Client: What chemical problem does this site pose?

Consultant: The target is the energy transducer TonB from Hymenobacter. The site mixes greasy side chains with arginines and strand backbone, so a binder must cover nonpolar surface without stranding charges or hydrogen-bonding groups. All structures and outcomes here are computational predictions, with no experimental measurement behind them.

Client: Here are the sequences.

Target: MRPHFTGGDAALISYMTKNMHYPDGARQLKVTGKVYIRFILSAAGRITDASVVRGPGGGLNEEALRLVWLMPPWQPGYQRGQAVRVVCTMPIEFQL

Starting minibinder: SSKDLREEAKKEIEEFLEEALEKGEDGWEDFAVAVKLLVVDNSRSSEDLEAVKEILEDVRKELKKMGLNIEFNLWKDGKGEPWLNVLLD

In silico complex, binder last:
């Protein structure tokens, strides 16, 4: 069973909309694009590791990391009824 | 063509799998990122994603024969973004 952001996909979208800060420097220079974050969800549904795999820079990579680290706990992933670690890779898109 | 994409996906996943087996525990994090970015994100149709699911199921079965309980969940979210979750017991 895959992990779920608490409240589901709609709650994840709302979290991003409410918490994303477009960095002033990136906005001024019109830097846009997707930041790809690899993160690990623990058996408790907590983010224990997060890093940028790929991104446009300009401050967007750092903002994407901040968004991931501030996430509330997820519903964990399960194998055979046991909570397990899950590796996830997620794009966070910045558009003007 | 879809046959070309399936054969390419299989070859790439097998290469990433070999690297993960050499690295051990930490290699599965690298496997997850590589398959997501280089195979899953390059899938252009539901047929492509189904082929990737079949390849990953074959991988799961082979890993189970080796005593490794690693599972894969490939799914699309509400925006159509494909996700790969790699479950590590």
């Amino acid at each position: 069973m895959r992990p779920h952001f608490t409240g589901g996909d709609a709650a994840l979208i709302s979290y991003m909309t409410k918490n994303m800060h477009y960095p002033d420097g990136a906005r001024q220079l019109k830097v846009t694009g997707k930041v790809y974050i690899r993160f690990i969800l623990s058996a408790a549904g907590r983010i224990t590791d997060a890093s940028v795999v790929r991104g446009p820079g300009g401050g967007l990579n750092e903002e994407a990391l901040r968004l991931v680290w501030l996430m509330p706990p997820w519903q964990p992933g399960y194998q055979r009824g046991q909570a397990v670690r899950v590796v996830c890779t997620m794009p966070i898109e910045f558009q003007l | 063509s879809s046959k070309d994409l399936r054969e390419e996906a299989k070859k790439e996943i097998e290469e990433f799998l070999e690297e993960a087996l050499e690295k051990g525990e930490d290699g599965w994090e690298d496997f997850a990122v590589a398959v997501k970015l280089l195979v899953v994100d390059n899938s252009r149709s539901s047929e492509d994603l189904e082929a990737v699911k079949e390849i990953l199921e074959d991988v799961r079965k082979e890993l189970k024969k080796m005593g490794l309980n690693i599972e894969f969940n490939l799914w699309k979210d509400g925006k159509g973004e494909p996700w790969l979750n790699v479950l590590l017991d």

How do they fit together?

Consultant: The binder's second helix lies across the target's sheet, while its second strand pairs with the target strand around V87. Substitutions always refer to the binder, and each design is made from and compared with the incumbent, the best so far.

Client: What do E29D and A32L do in that helix?

Consultant: The design ranks far worse, with no reliable pose. In the incumbent, binder E29 forms a salt bridge with target R38 and rests on I40, while binder A32 touches target V87. Aspartate may fall short, or leucine may crowd a tight space.

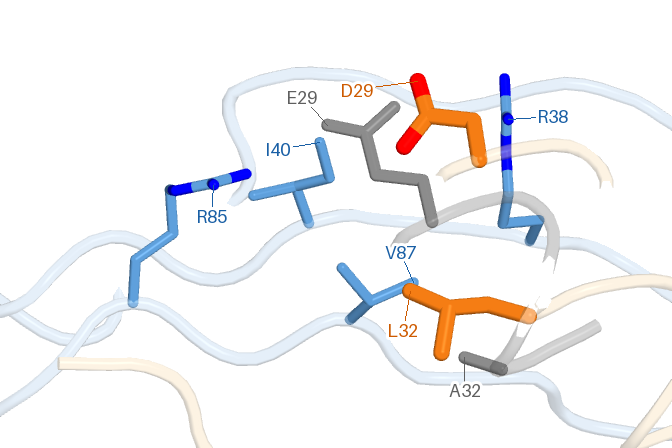
E29D and A32L near target R38, I40 and V87, with old side chains gray, new ones orange and target residues blue. Only one of the repeated predictions is pictured each time, with dashes for its possible hydrogen bonds; some don't hold up in repeat predictions, and the text doesn't count them.

Client: How about E25Y with L87Y?

Consultant: The modelled interface deteriorates sharply, and placement becomes uncertain. Tyrosine cannot reproduce the salt bridge from binder E25 to target R85, and it may be too bulky where binder L87 nestles against target Q79, V84 and V86.

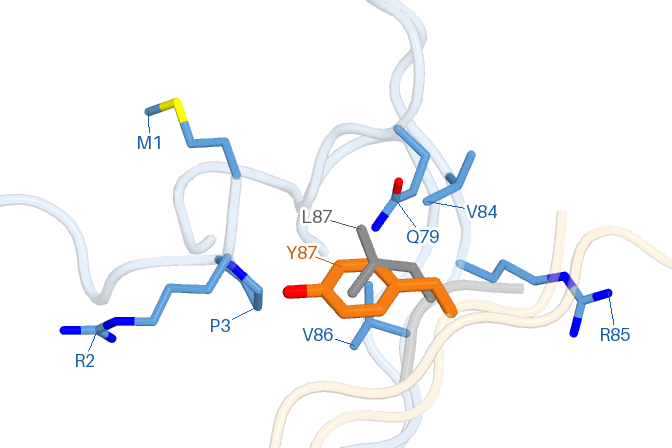
L87Y with target Q79, V84 and V86.

Client: And K79P with V86S?

Consultant: This ranks far worse and finds no convincing pose. Binder K79, in a loop, lies against target I13, and binder V86 pairs its backbone with target V87. Proline restricts the loop and serine favors strands less than valine, so either could disturb the binder's shape.

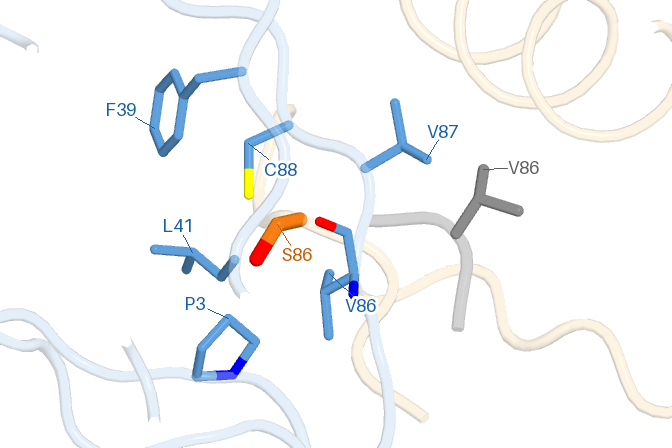
V86S laid onto the earlier design's pose, near target V86, V87 and C88.

Client: What follows from D41N and K79I?

Consultant: The modelled interface deteriorates greatly, leaving no dependable placement. Binder D41, on the helix, only grazes target Y36, and isoleucine would seem a reasonable neighbor for target I13. The contacts do not explain this result.

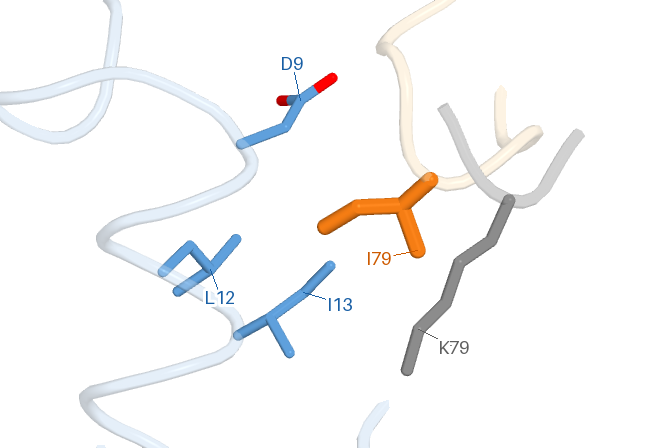
K79I near target D9, L12 and I13.

Client: What about E71Q and K79G?

Consultant: The ranking is about level, so the starting design stays. In the first strand, binder Q71 leans on target Q79 as the glutamate did. Glycine gives up the touch on target I13, while binder L84 gains backbone pairing with target T89. Neither the acid nor the lysine looks essential here.

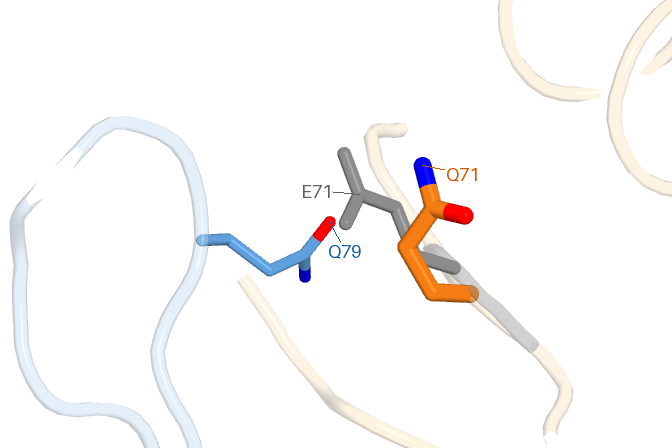
E71Q beside target Q79.

Client: Suppose we take L87I and L88F?

Consultant: That ranks far worse, without a trustworthy pose. In the incumbent, binder L87 hydrogen-bonds through its backbone to target Q79, and binder L88 pairs with the backbone of target R85 and touches V87. Both replacements remain greasy, which suggests that shape matters at this end of the strand.

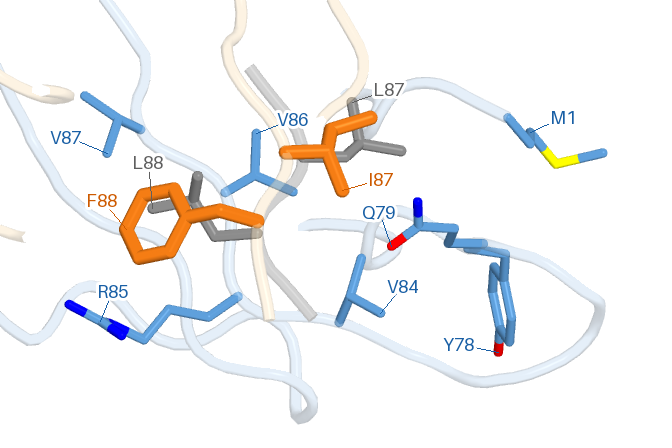
L87I and L88F among target Q79, V84, R85, V86 and V87.

Client: How do E81D and N85M fare in the second strand?

Consultant: The modelled interface improves greatly, and this design becomes the incumbent. Binder D81 keeps the contact with target P91 and adds a salt bridge to K34, despite the like charge of target E93 nearby. Binder M85 retains the asparagine's contacts with target P3 and V86 and also reaches R2, W74 and C88. Binder W83 gains target L12. Better charge pairing or fuller packing could be responsible; this pair cannot tell us which.

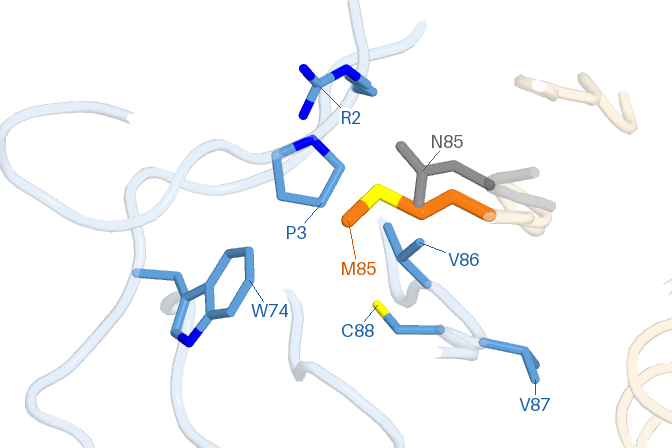
N85M among target R2, P3, W74, V86 and C88.

Client: What happens with E29M and L88F?

Consultant: They rank far worse. Binder M29 lies against target R38, I40 and V87 but cannot form the salt bridge to R38, and binder A32 loses target V87. Binder F88 keeps the leucine's contacts. The missing charge pair is a plausible cause, though the ring may contribute.

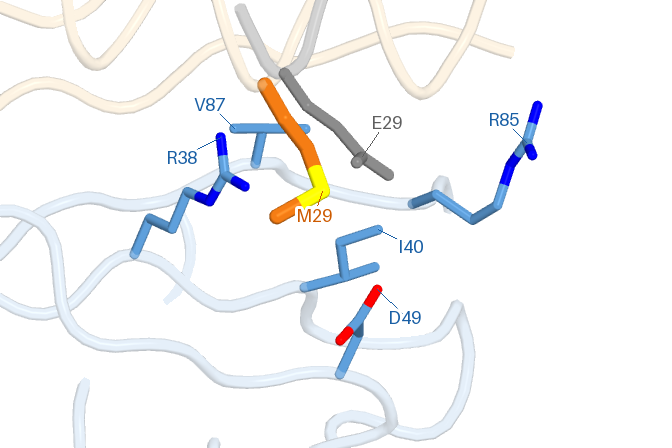
E29M near target R38, I40 and V87.

Client: And D41E with L84Q?

Consultant: Here the modelled interface deteriorates badly, and no pose is credible. In this incumbent, binder D41 forms a salt bridge with target R54, and binder L84 pairs with the backbone of target T89. A longer acid might misplace the charge, or a polar glutamine might unsettle the strand.

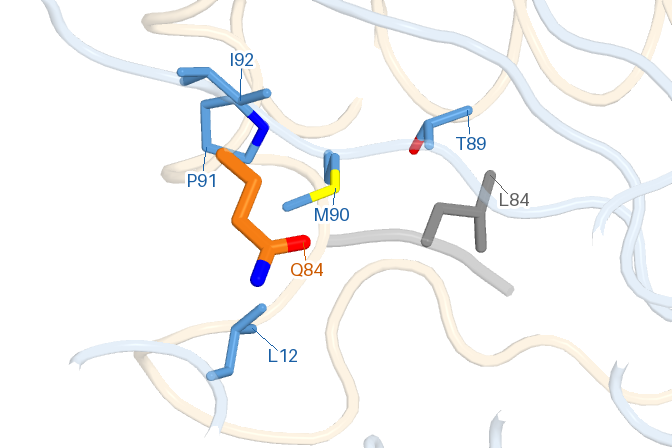
L84Q laid onto the earlier design's pose, near target T89, M90 and P91.

Client: What of A32L together with D81F?

Consultant: This design ranks far worse, with its position unresolved. Phenylalanine removes the charge that binder D81 offers target K34. Leucine again replaces the small alanine facing target V87, so crowding remains a suspicion, although A32L is not tested alone.

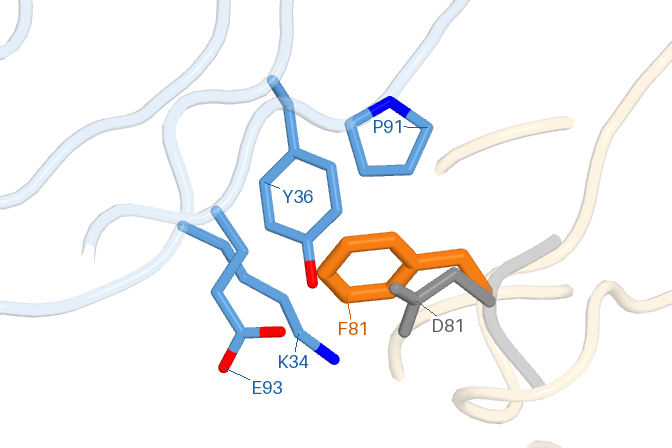
D81F laid onto the earlier design's pose, near target K34, P91 and E93.

Client: Where do K36L and M85N lead?

Consultant: The modelled interface improves, making this the new incumbent. On the helix, binder L36 loses the lysine's hydrogen bond to target T89 but still covers Y36 and T89, a surface that plausibly suits an uncharged side chain. Binder N85 returns to touching just target P3 and V86, and binder D89 gains a salt bridge with target R80. Methionine's wider reach is therefore dispensable in this setting. We carry forward E81D and K36L.

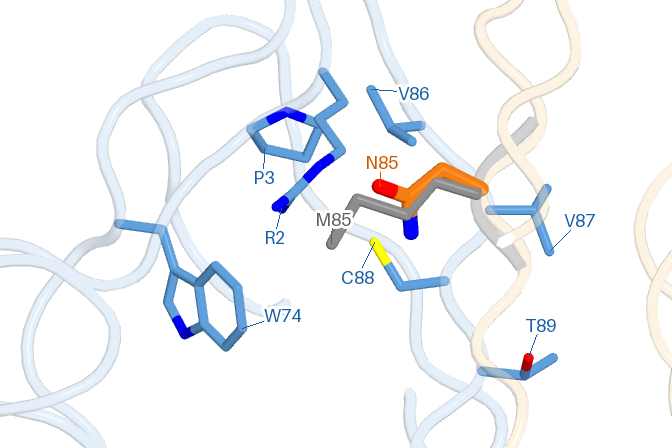
M85N among target R2, P3, W74, V86 and C88.

Client: How does P82W with V86L turn out?

Consultant: It ranks far worse. In the strand, binder W82 only brushes target P91, adding nothing over proline, and binder L86 still pairs with target V87. However, the backbones of binder L87 and L88 lose their hydrogen bonds to target Q79, perhaps because the strand shifts.

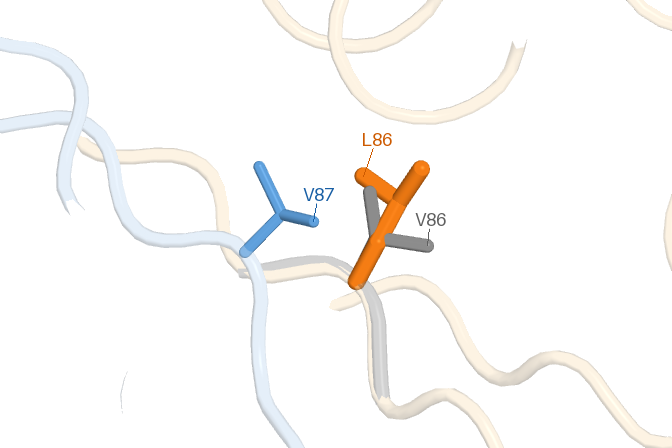
V86L beside target V87.

Client: And D81N with L88F?

Consultant: The modelled interface deteriorates. Binder N81 trades the salt bridge to target K34 for a hydrogen bond, and binder K79 loses the salt bridge it makes with target E93 in the incumbent. Binder F88 adds contact with target V86 and V87, but both it and binder L87 let go of their hydrogen bonds to target Q79. The added packing apparently does not repay the polar losses.

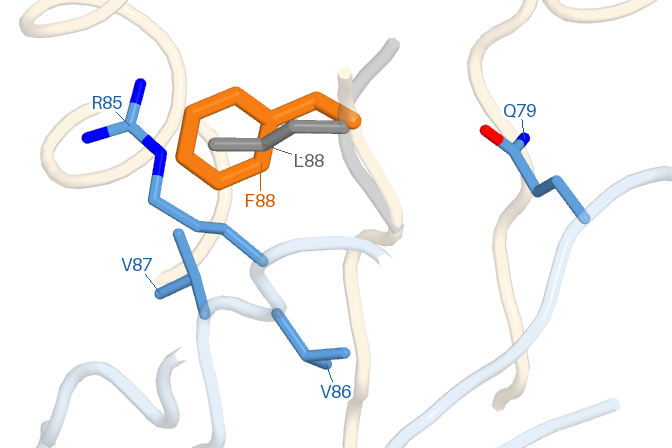
L88F with target Q79, R85, V86 and V87.

Client: What comes of V40L and W83V?

Consultant: The ranking is essentially unchanged, and the incumbent stands. Binder L40 rests on target Y36, as valine did from the same helix position. Binder W83 covers target L12, M90 and P91, whereas valine merely skims T89 and P91. The large ring may matter less than it appears to, unless leucine compensates.

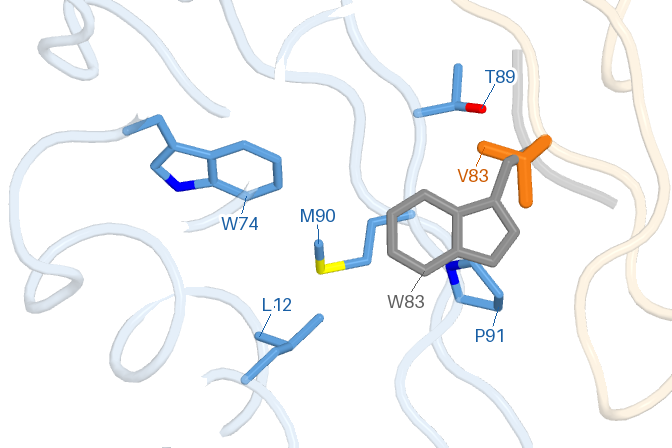
W83V near target L12, T89, M90 and P91.

Client: What about N69D and V86Y?

Consultant: The modelled interface deteriorates steeply. In its loop, binder D69 gains a salt bridge with target R80 but loses the backbone hydrogen bond to Q79. Binder Y86 keeps its pairing with target V87 and adds packing there. On the helix, binder E25 loses its salt bridge to target R85 and binder E29 leaves target I40, so the local gains may come with a displaced helix.

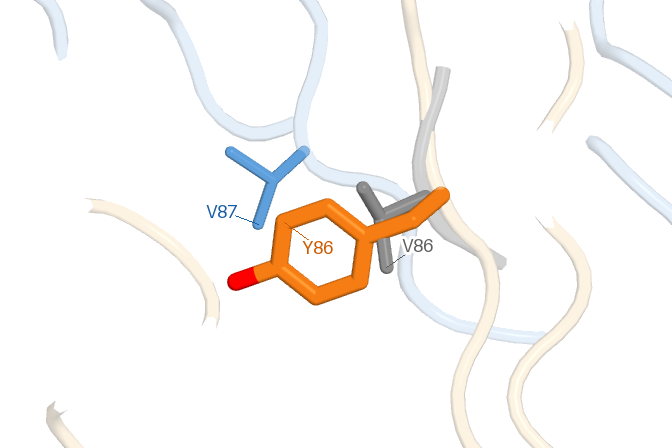
V86Y beside target V87.

Client: How do D41K and D81N compare with the incumbent?

Consultant: They rank worse. Binder K41 loses the salt bridge to target R54 and finds no lasting partner, as expected of a positive charge near arginine. Binder N81 again only hydrogen-bonds to target K34, and binder K79 again loses target E93. Both designs with D81N fall back, which is consistent with a preference for an acid there.

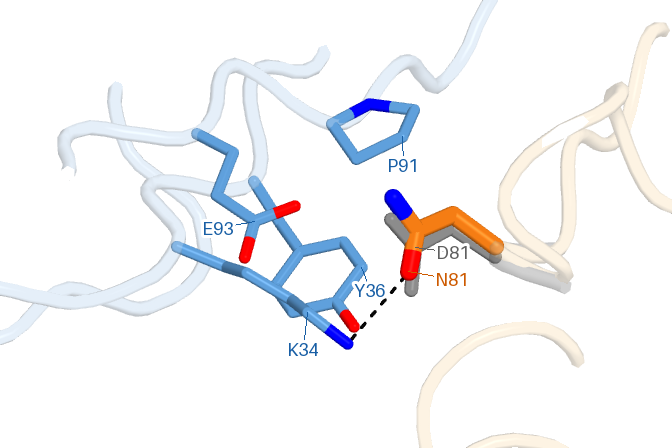
D81N near target K34, P91 and E93.

Client: And L37Y with L84Y?

Consultant: This ranks far worse, and the binder has no settled pose. Binder L37 fits against target V53 and R54, while binder L84 pairs with target T89. Either tyrosine could be too large or too polar for the leucine's place.

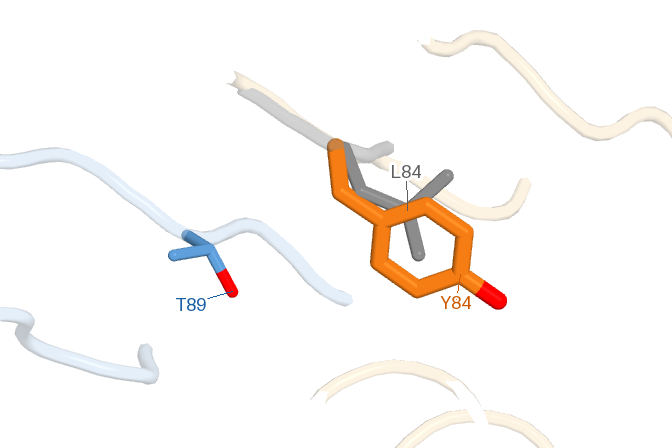
L84Y beside target T89.

Client: Which design is best overall?

Consultant: The one carrying only K36L and E81D. It ranks far better than the start, and its predicted interface is confident.

Final minibinder: SSKDLREEAKKEIEEFLEEALEKGEDGWEDFAVAVLLLVVDNSRSSEDLEAVKEILEDVRKELKKMGLNIEFNLWKDGKGDPWLNVLLD

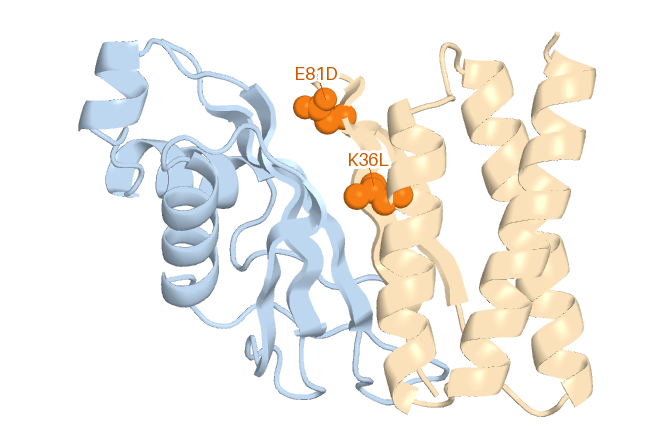
The final complex, with the target pale blue, the binder pale orange and the side chains that differ from the start as orange spheres.

Client: So what does this target want from a binder?

Consultant: The predictions favor a paired strand beside a snugly packed helix, though the substitutions come in pairs, so preferences at single positions remain inferences. Binder L84, V86 and L88 pair with the backbone of target T89, V87 and R85, while binder N69, L87 and L88 hold target Q79 through backbone hydrogen bonds. Every design that changes the valine or these leucines ranks worse.

On the helix, the predictions favor a small residue at binder 32 against target V87, and aliphatic side chains at 33, 36, 37 and 40 over target Y36, V53 and T89. They also favor acids facing the target's positive charges: binder E25 for R85, E29 for R38, D41 for R54, D81 for K34 and D89 for R80. Binder positions 71, 83 and 85 look more tolerant.

Avoid neutralizing or reversing those acids, assuming that aspartate and glutamate are interchangeable, or placing aromatic rings at binder 84, 86, 87 or 88. Extra bulk or a new salt bridge does not raise the predicted ranking in designs where the existing polar contacts slip.